# Tuning a nanobody against a nucleotidyltransferase domain

A phenylalanine on a helix marks this site, with a histidine a turn away and a strand and several acidic side chains nearby. The target is a nucleotidyltransferase domain-containing protein from Eubacteriales, and the binder is a nanobody. Every structure and outcome here is a computed prediction, with no assay behind it.

Target sequence: MIEEIRKNHRLMEREKKQIIEQRKQKAIKAANDIAAMLKEKYCVSRVVLFGSLVDGKFDDYSDIDLYVEELEEDYFAALHEAQMIAGEIEVSIACSTDVVDSMRLNIEEKGVQL

Starting nanobody: QVQLQESGGGLVQAGGSLRLSCAVSGSISGINYMGWYRQAPGKQREFVASIRDDGRTYYRDSVKGRFTISRDNAKNTVYLQMNSLKPEDTAVYYCNALKPKGSLLWKFTSYWGQGTQVTVSS

The two are predicted to dock like this:
């Protein structure tokens, strides 16, 4: 009985890790699709992925964090369209005008340009 | 907390008009975006129109020239005037508000109403 309980616990932990990995792959694909849409439809010059998707801390509650340049007038329309691409995964878009210098430097250093 | 209550939906013949209202109450300070979305059966929720705190408006292409979003700050109410209605406008219409989360200007708490049914008959 104790060994069977431990075996079942290991199986559940493995399944949970697989679900998180699948969600991470969906988020990465969505981030790339969003970047392509922003560049094509909203003429964004540069999109940088940052946050938990690049620092290895991605979990069930993590969102897709994108840094963009030159997206002011159509920001909320672009955010909505990005959210439709990501489905259930929350999207946050940080414009260059909204990011303080220390955060911008961190994004430039650790982020992944898409 | 922010509460949103839609009203003004109903059944209308194609070519007709309806005016939706969204009354906003609660902790409304800091809301800088309000919008209307709609969801037809079996479809994803889609953007219809929005209005920013500076008065700028934006519309889905399929409703431009037919729908007008407006705001009455004294009544804390947002309106959607829908003219020249078509059967494809049939949906549950939802009011939406975005409020900045903490000090970050790009993260929002999203608030939604319960929806109001609009049905456009042929």
């Amino acid at each position: 009985m104790i060994e069977e309980i431990r075996k079942n616990h290991r199986l559940m932990e493995r399944e949970k890790k697989q679900i998180i990995e699948q969600r991470k792959q969906k988020a990465i694909k969505a981030a790339n699709d969003i970047a392509a849409m922003l560049k094509e439809k909203y003429c964004v010059s540069r999109v940088v992925l940052f946050g938990s998707l690049v620092d290895g801390k991605f979990d069930d509650y993590s969102d897709i964090d994108l840094y963009v340049e030159e997206l002011e007038e159509d920001y909320f329309a672009a955010l909505h369209e990005a959210q439709m691409i990501a489905g259930e995964i929350e999207v946050s878009i940080a414009c260059s005008t909204d990011v303080v210098d220390s955060m911008r430097l961190n994004i430039e250093e650790k982020g992944v340009q898409l | 907390q922010v509460q949103l209550q839609e009203s003004g939906g109903g059944l209308v013949q194609a070519g007709g008009s309806l005016r939706l209202s969204c009354a906003v109450s609660g902790s409304i300070s800091g809301i800088n975006y309000m919008g209307w979305y709609r969801q037809a059966p079996g479809k994803q929720r889609e953007f219809v129109a929005s209005i920013r705190d500076d008065g700028r408006t934006y519309y889905r292409d399929s409703v431009k020239g037919r729908f007008t979003i407006s705001r009455d700050n004294a009544k804390n109410t947002v309106y959607l005037q829908m003219n020249s209605l078509k059967p494809e406008d049939t949906a549950v219409y939802y009011c939406n508000a975005l409020k900045p989360k903490g000090s970050l200007l790009w993260k929002f708490t999203s608030y939604w109403g319960q929806g109001t049914q609009v049905t456009v008959s042929s």

Numbering is sequential along each chain and follows no antibody scheme. Every swap is made in the binder, on the best design so far, called the parent sequence.

## Tyr33Arg

How does Tyr33Arg change affinity for the target? The prediction is that it falls. The binder's Tyr33, in CDR1, rests against target Phe76, whereas the arginine variant cannot be placed reliably. A flexible, charged chain is probably a poor substitute for one ring meeting another.

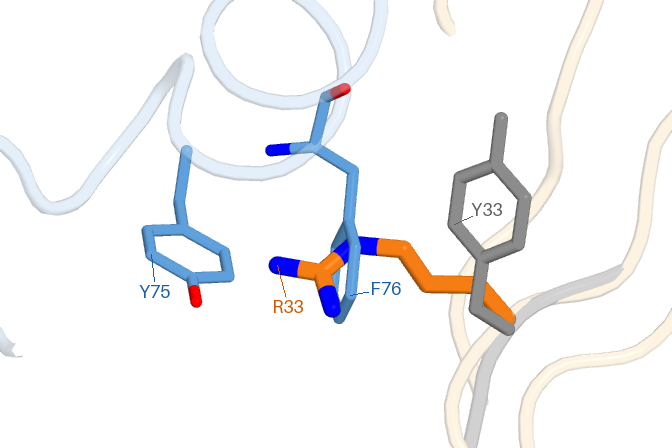
Tyr33Arg, laid onto the parent's pose, with the old side chain gray, the new one orange and target Tyr75 and Phe76 blue. Throughout, dashed lines are the polar contacts of just the one model drawn; the discussion ignores those that don't recur across predictions.

## Met34Val

Is binding preserved in the Met34Val variant? Essentially yes, as modelled. Neither side chain at this CDR1 position makes lasting contact with the target. With nothing gained, the parent sequence stays.

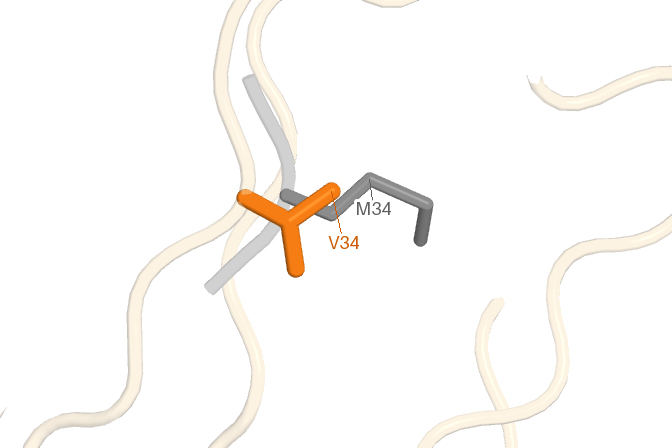
Met34Val, with no target residue near enough to draw.

## Phe108Met

Is Phe108Met a better binder, a worse one or an equivalent? It is predicted to be far worse. The binder's Phe108, in CDR3, nestles against target Tyr75, Phe76 and Leu79, and with methionine the complex becomes uncertain. Hydrophobicity alone seems insufficient, so the rigid ring may matter.

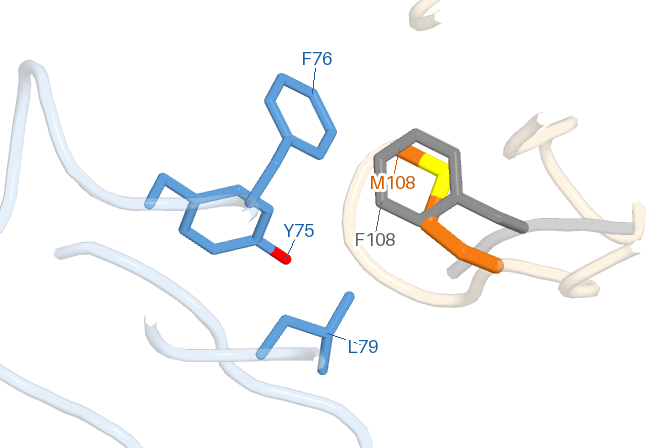
Phe108Met beside target Tyr75, Phe76 and Leu79.

## Asn32Met and Lys107Ala

Do Asn32Met and Lys107Ala together hurt or help? They hurt predicted binding badly. The binder's Asn32, in CDR1, only grazes target Phe76, while its Lys107, in CDR3, forms salt bridges with target Asp63 and Asp65 and leans on Ser92. The variant has no dependable placement. Lost charge pairing is the natural suspect, though this variant cannot separate the swaps.

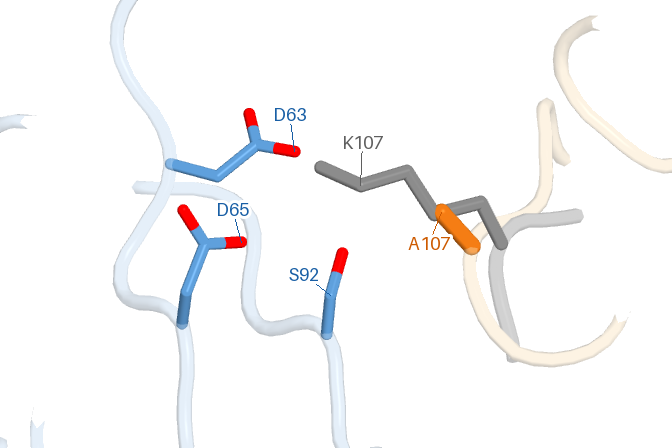
Lys107Ala beside target Asp63, Asp65 and Ser92.

## Tyr58Arg

Following Tyr58Arg, how does the binder compare with the parent sequence? It is expected to bind comparably. This CDR2 position gives up packing on target Ala77 and gains a salt bridge with target Asp74. The exchange appears to break even, and tyrosine stays.

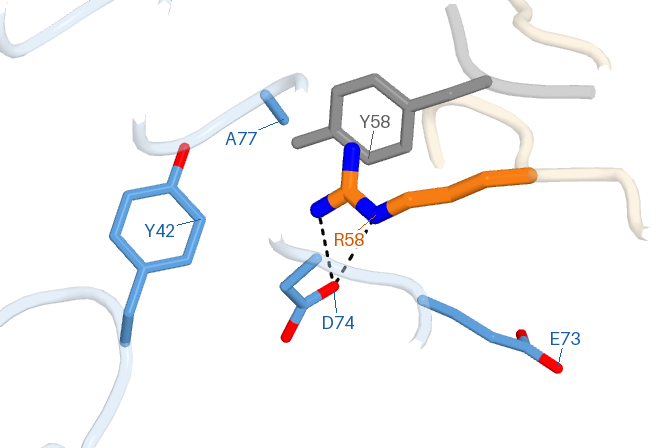
Tyr58Arg near target Glu73, Asp74 and Ala77.

## Trp106Leu

What does Trp106Leu do to affinity? Computed affinity drops sharply. The binder's Trp106, in CDR3, spreads across target Ile93, Ala94, Asp98, Val99 and Met103. Leucine yields no trustworthy complex, probably because it is too small to cover this largely nonpolar patch.

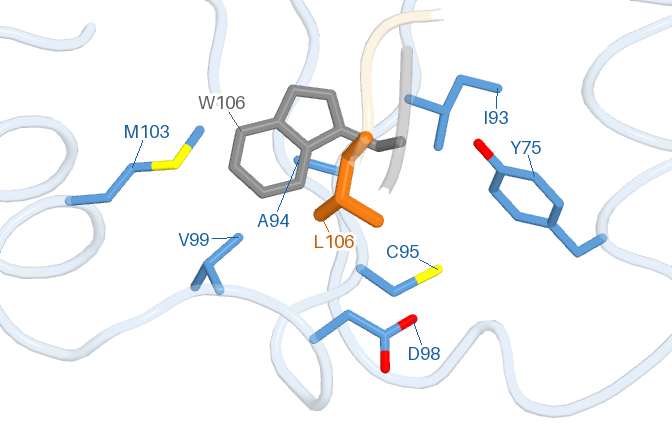
Trp106Leu among target Ile93, Ala94, Asp98, Val99 and Met103.

## Lys107Ser

Does binding survive Lys107Ser? In the prediction it is greatly reduced. Serine has neither the reach nor the charge to pair with target Asp63 and Asp65, and the binder's position becomes unclear. This time the lysine is changed alone, which supports our earlier suspicion.

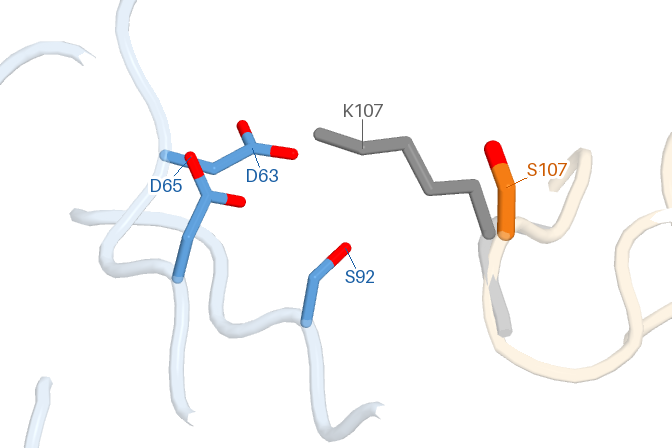
Lys107Ser beside target Asp63, Asp65 and Ser92.

## Leu105Glu

Is Leu105Glu better, worse or equivalent? It is modelled as a worse binder. The binder's Leu105, in CDR3, lies against target Asp98, and the glutamate variant settles into no convincing arrangement. Repulsion between neighbouring acids is a plausible cause.

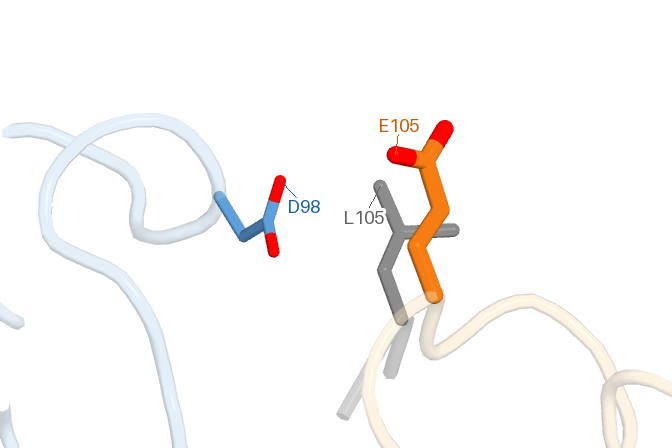
Leu105Glu next to target Asp98.

## Met34Ile, Trp106Tyr, Lys107Arg and Phe108Met

Do Met34Ile, Trp106Tyr, Lys107Arg and Phe108Met hurt or help as a set? They are predicted to hurt greatly. Binder position 34 had no steady contact, but the others change the CDR3 stretch that meets the target's strand, aspartates and helix, and the complex is left unresolved. Phe108Met was very damaging alone, so we learn little about its companions.

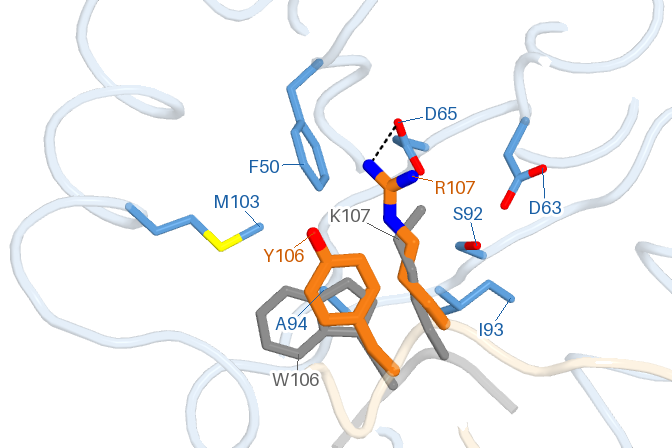
Trp106Tyr and Lys107Arg near target Asp63, Asp65, Ile93 and Met103.

## Asn32Ser and Ser50Ile

After Asn32Ser and Ser50Ile, how does the binder compare with its parent? It is predicted to bind better and becomes the parent sequence. The binder's Ser32 loses the faint touch on target Phe76, while its Ile50, in CDR2, packs against that ring where serine made no steady contact. The added nonpolar contact is a likely reason, though neither swap is tested alone.

The wider interface shifts too. In the binder's framework, Gln44 reaches target Met84, Arg45 makes a backbone hydrogen bond with target His80, and Phe47 meets target Phe76. Meanwhile the binder's Arg52, Leu105 and Phe108 ease away from target Phe76, Asp98 and Tyr75, respectively.

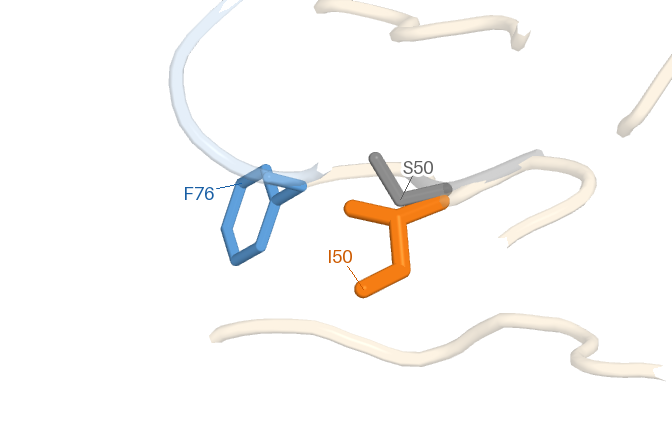
Ser50Ile beside target Phe76, with the old binder laid onto the new pose.

## Phe108Asn

How does Phe108Asn affect affinity? It lowers predicted affinity steeply. The binder's Phe108 now only brushes target Tyr75 and Glu90, yet asparagine leaves the docking in doubt. Such light contacts do not explain the loss; perhaps the ring supports the shape of CDR3.

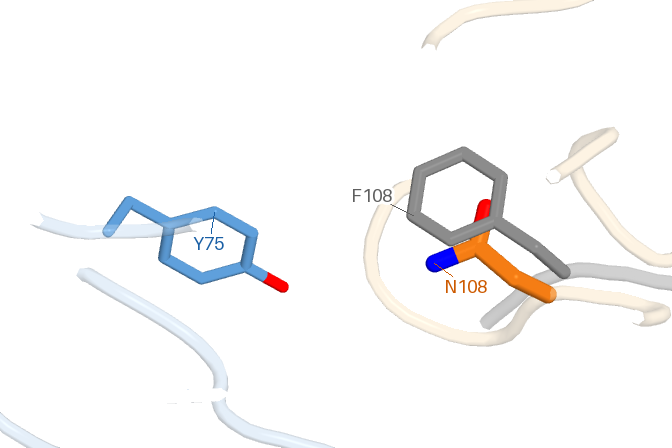
Phe108Asn near target Tyr75.

## Tyr33Ile

Is binding retained with Tyr33Ile? No, it is expected to be much weaker. The binder's tyrosine still lies on target Phe76, and isoleucine gives no reliable complex. Since charged and aliphatic replacements both fare poorly, the flat aromatic face is probably what suits this spot.

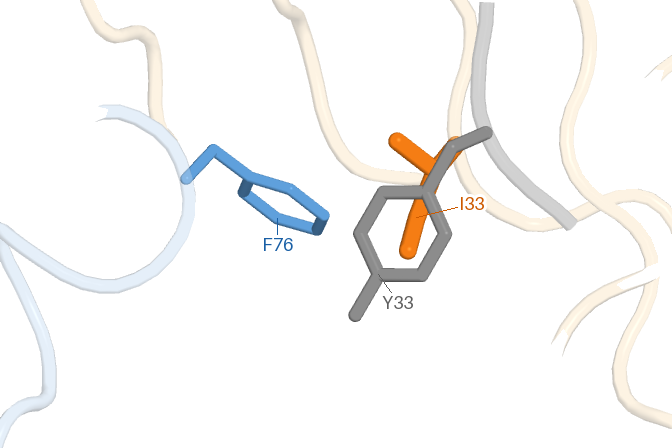
Tyr33Ile beside target Phe76.

## Ile50Met

Does Ile50Met make a better, worse or equivalent binder? A better one, by prediction, and it is carried forward. Both side chains pack against target Phe76, so the partner is unchanged. Methionine, unbranched and flexible, may fit around the ring more comfortably.

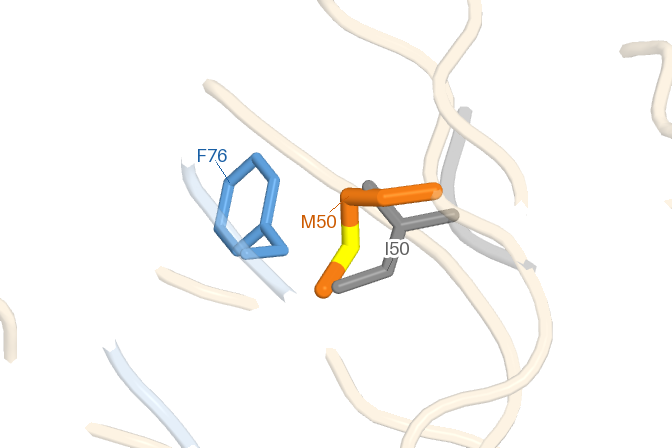
Ile50Met against target Phe76.

## Met34Val, Pro100Arg, Leu105Pro and Trp106Tyr

Do Met34Val, Pro100Arg, Leu105Pro and Trp106Tyr together hurt or help? They help computed binding, and all four enter the parent sequence. The binder's Val34 and its CDR3 Arg100, like their predecessors, make no steady contact. Its Pro105 sits against target Asp98, which leucine had been only skimming. Its Tyr106 lets go of target Val99 but keeps Phe50, Ser92, Ile93, Ala94, Asp98 and Met103.

Elsewhere, the binder's Tyr37 and Arg45 pack against target His80, and its Tyr59 gains a backbone hydrogen bond with target Glu73. Its Tyr58 leaves Glu73, and its Lys107 leaves Ser92. Proline may stiffen the loop usefully, but no single swap can be credited.

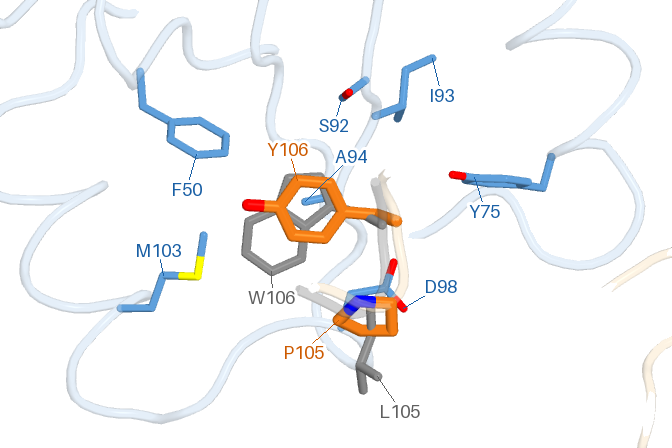
Trp106Tyr and Leu105Pro near target Phe50, Ile93, Asp98 and Met103.

## Tyr106Trp and Lys107Arg

Following Tyr106Trp and Lys107Arg, how does the variant compare? It is predicted to bind worse than the parent sequence. Tryptophan regains target Val99 and arginine keeps the salt bridges with target Asp63 and Asp65, but the bond from binder Tyr59 to target Glu73 disappears. The bulkier pair may nudge the binder out of place, and either swap could be responsible.

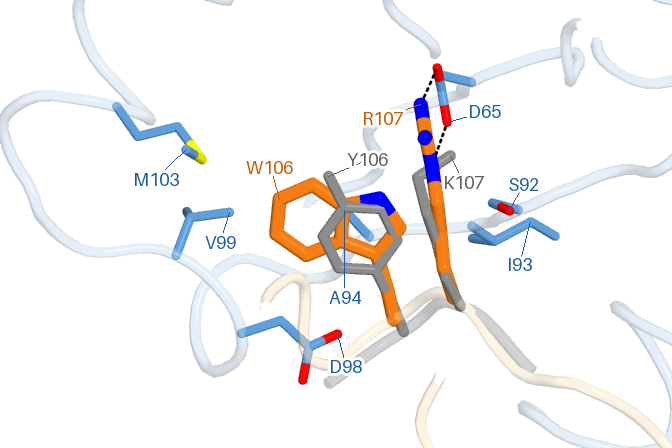
Tyr106Trp and Lys107Arg near target Asp65, Ile93, Val99 and Met103.

## Tyr106Thr

How does Tyr106Thr change affinity? Modelled affinity falls a long way. Threonine hydrogen-bonds to target Ser92 and keeps Ile93, Ala94 and Asp98, but no longer reaches Phe50 or Met103. The binder's Lys107 returns to Ser92, while its Tyr59 loses target Glu73. New hydrogen bonds apparently cannot replace the coverage of a large ring.

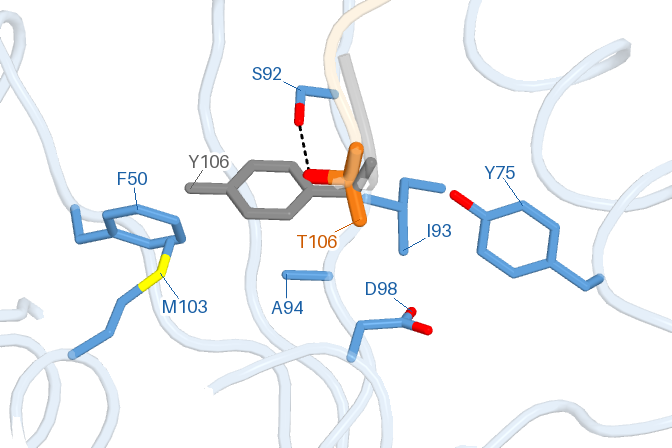
Tyr106Thr among target Phe50, Ser92, Ile93, Ala94, Asp98 and Met103.

## Phe108Ser

Is binding preserved with Phe108Ser? No, the predicted loss is severe. The binder's phenylalanine makes only glancing contact with target Tyr75 and Glu90, yet the serine variant cannot be positioned with confidence. As with methionine and asparagine, we can infer that the ring does more than its contacts show.

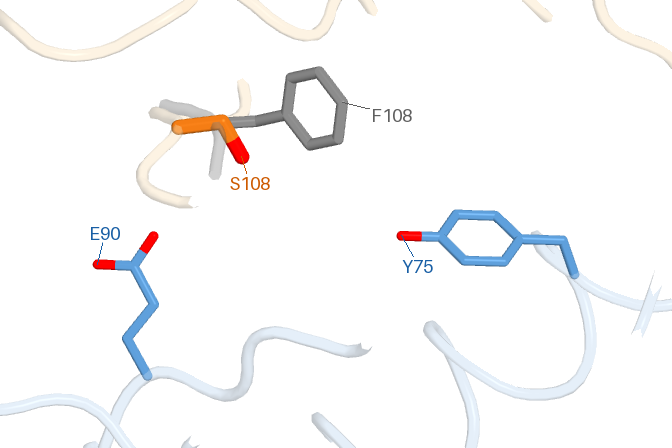
Phe108Ser near target Tyr75 and Glu90, with the variant laid onto the parent's pose.

## Lys101Tyr

Is Lys101Tyr better, worse or equivalent? Worse, according to the prediction. The binder's Lys101, in CDR3, forms a salt bridge with target Glu90, whereas tyrosine merely grazes target Asp63. A new contact between binder Leu104 and target Met103 does not seem to repay the lost pairing.

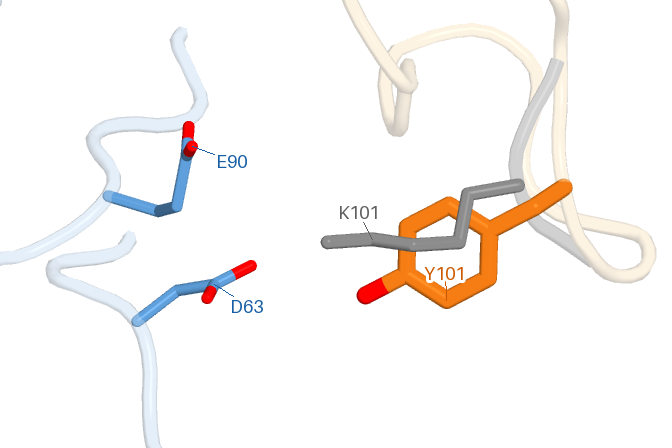
Lys101Tyr near target Asp63 and Glu90.

## Tyr33Asp, Thr57Trp, Lys101Arg and Pro105Gly

Do Tyr33Asp, Thr57Trp, Lys101Arg and Pro105Gly hurt or help? Together they are expected to hurt considerably. The binder's Asp33 still meets target Phe76, but with a charge where a ring was. Its Trp57, in CDR2, loses threonine's slight touch on target Glu73, and its Tyr59 loses the bond to that residue. Arg101 of the binder pairs with target Asp63 instead of Glu90, and its Gly105 hardly reaches target Asp98. Earlier variants make position 33 a suspect, but the blame cannot be apportioned.

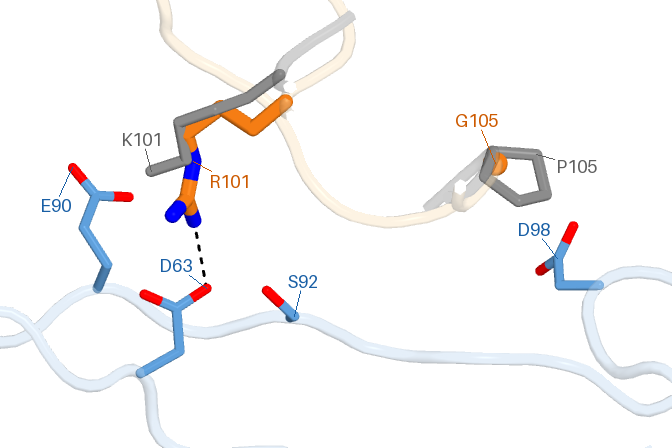
Lys101Arg and Pro105Gly near target Asp63, Glu90, Ser92 and Asp98.

## What this target wants

The best design carries Asn32Ser, Met34Val, Ser50Met, Pro100Arg, Leu105Pro and Trp106Tyr. It is predicted to bind far better than the starting nanobody, with a confidently modelled interface.

Final nanobody: QVQLQESGGGLVQAGGSLRLSCAVSGSISGISYVGWYRQAPGKQREFVAMIRDDGRTYYRDSVKGRFTISRDNAKNTVYLQMNSLKPEDTAVYYCNALKRKGSLPYKFTSYWGQGTQVTVSS

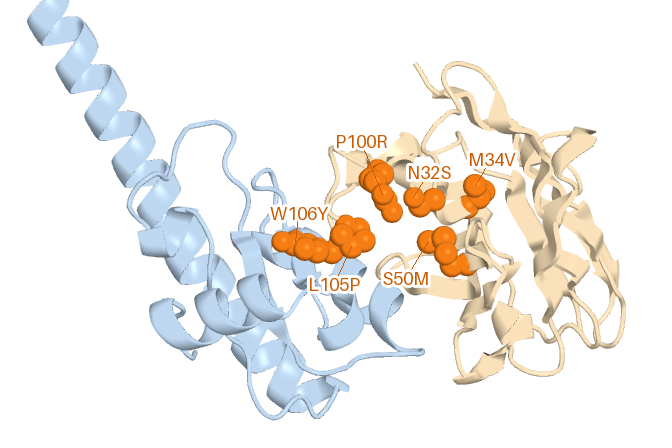
The whole final complex, target pale blue and binder pale orange, with side chains that differ from the start as orange spheres.

The predictions favor surrounding target Phe76 with aromatic and nonpolar side chains, here the binder's Tyr33, Phe47, Met50, Tyr58 and Leu98. Of these, position 33 prefers its ring, position 50 does best with methionine, and position 58 tolerated arginine in the starting design. Along the same helix, the binder's framework Tyr37, Arg45 and Trp112 meet target His80, and its Gln44 meets Met84, though none is varied.

In CDR3, the predictions favor a large aromatic at 106 over the target's Ile93, Ala94 and Met103, phenylalanine at 108, and lysines at 107 for target Asp63 and Asp65 and at 101 for target Glu90. They argue against an acid at binder position 105 beside target Asp98, against removing either positive charge, and against giving up the rings at 33, 106 or 108, even where a ring's contacts look slight.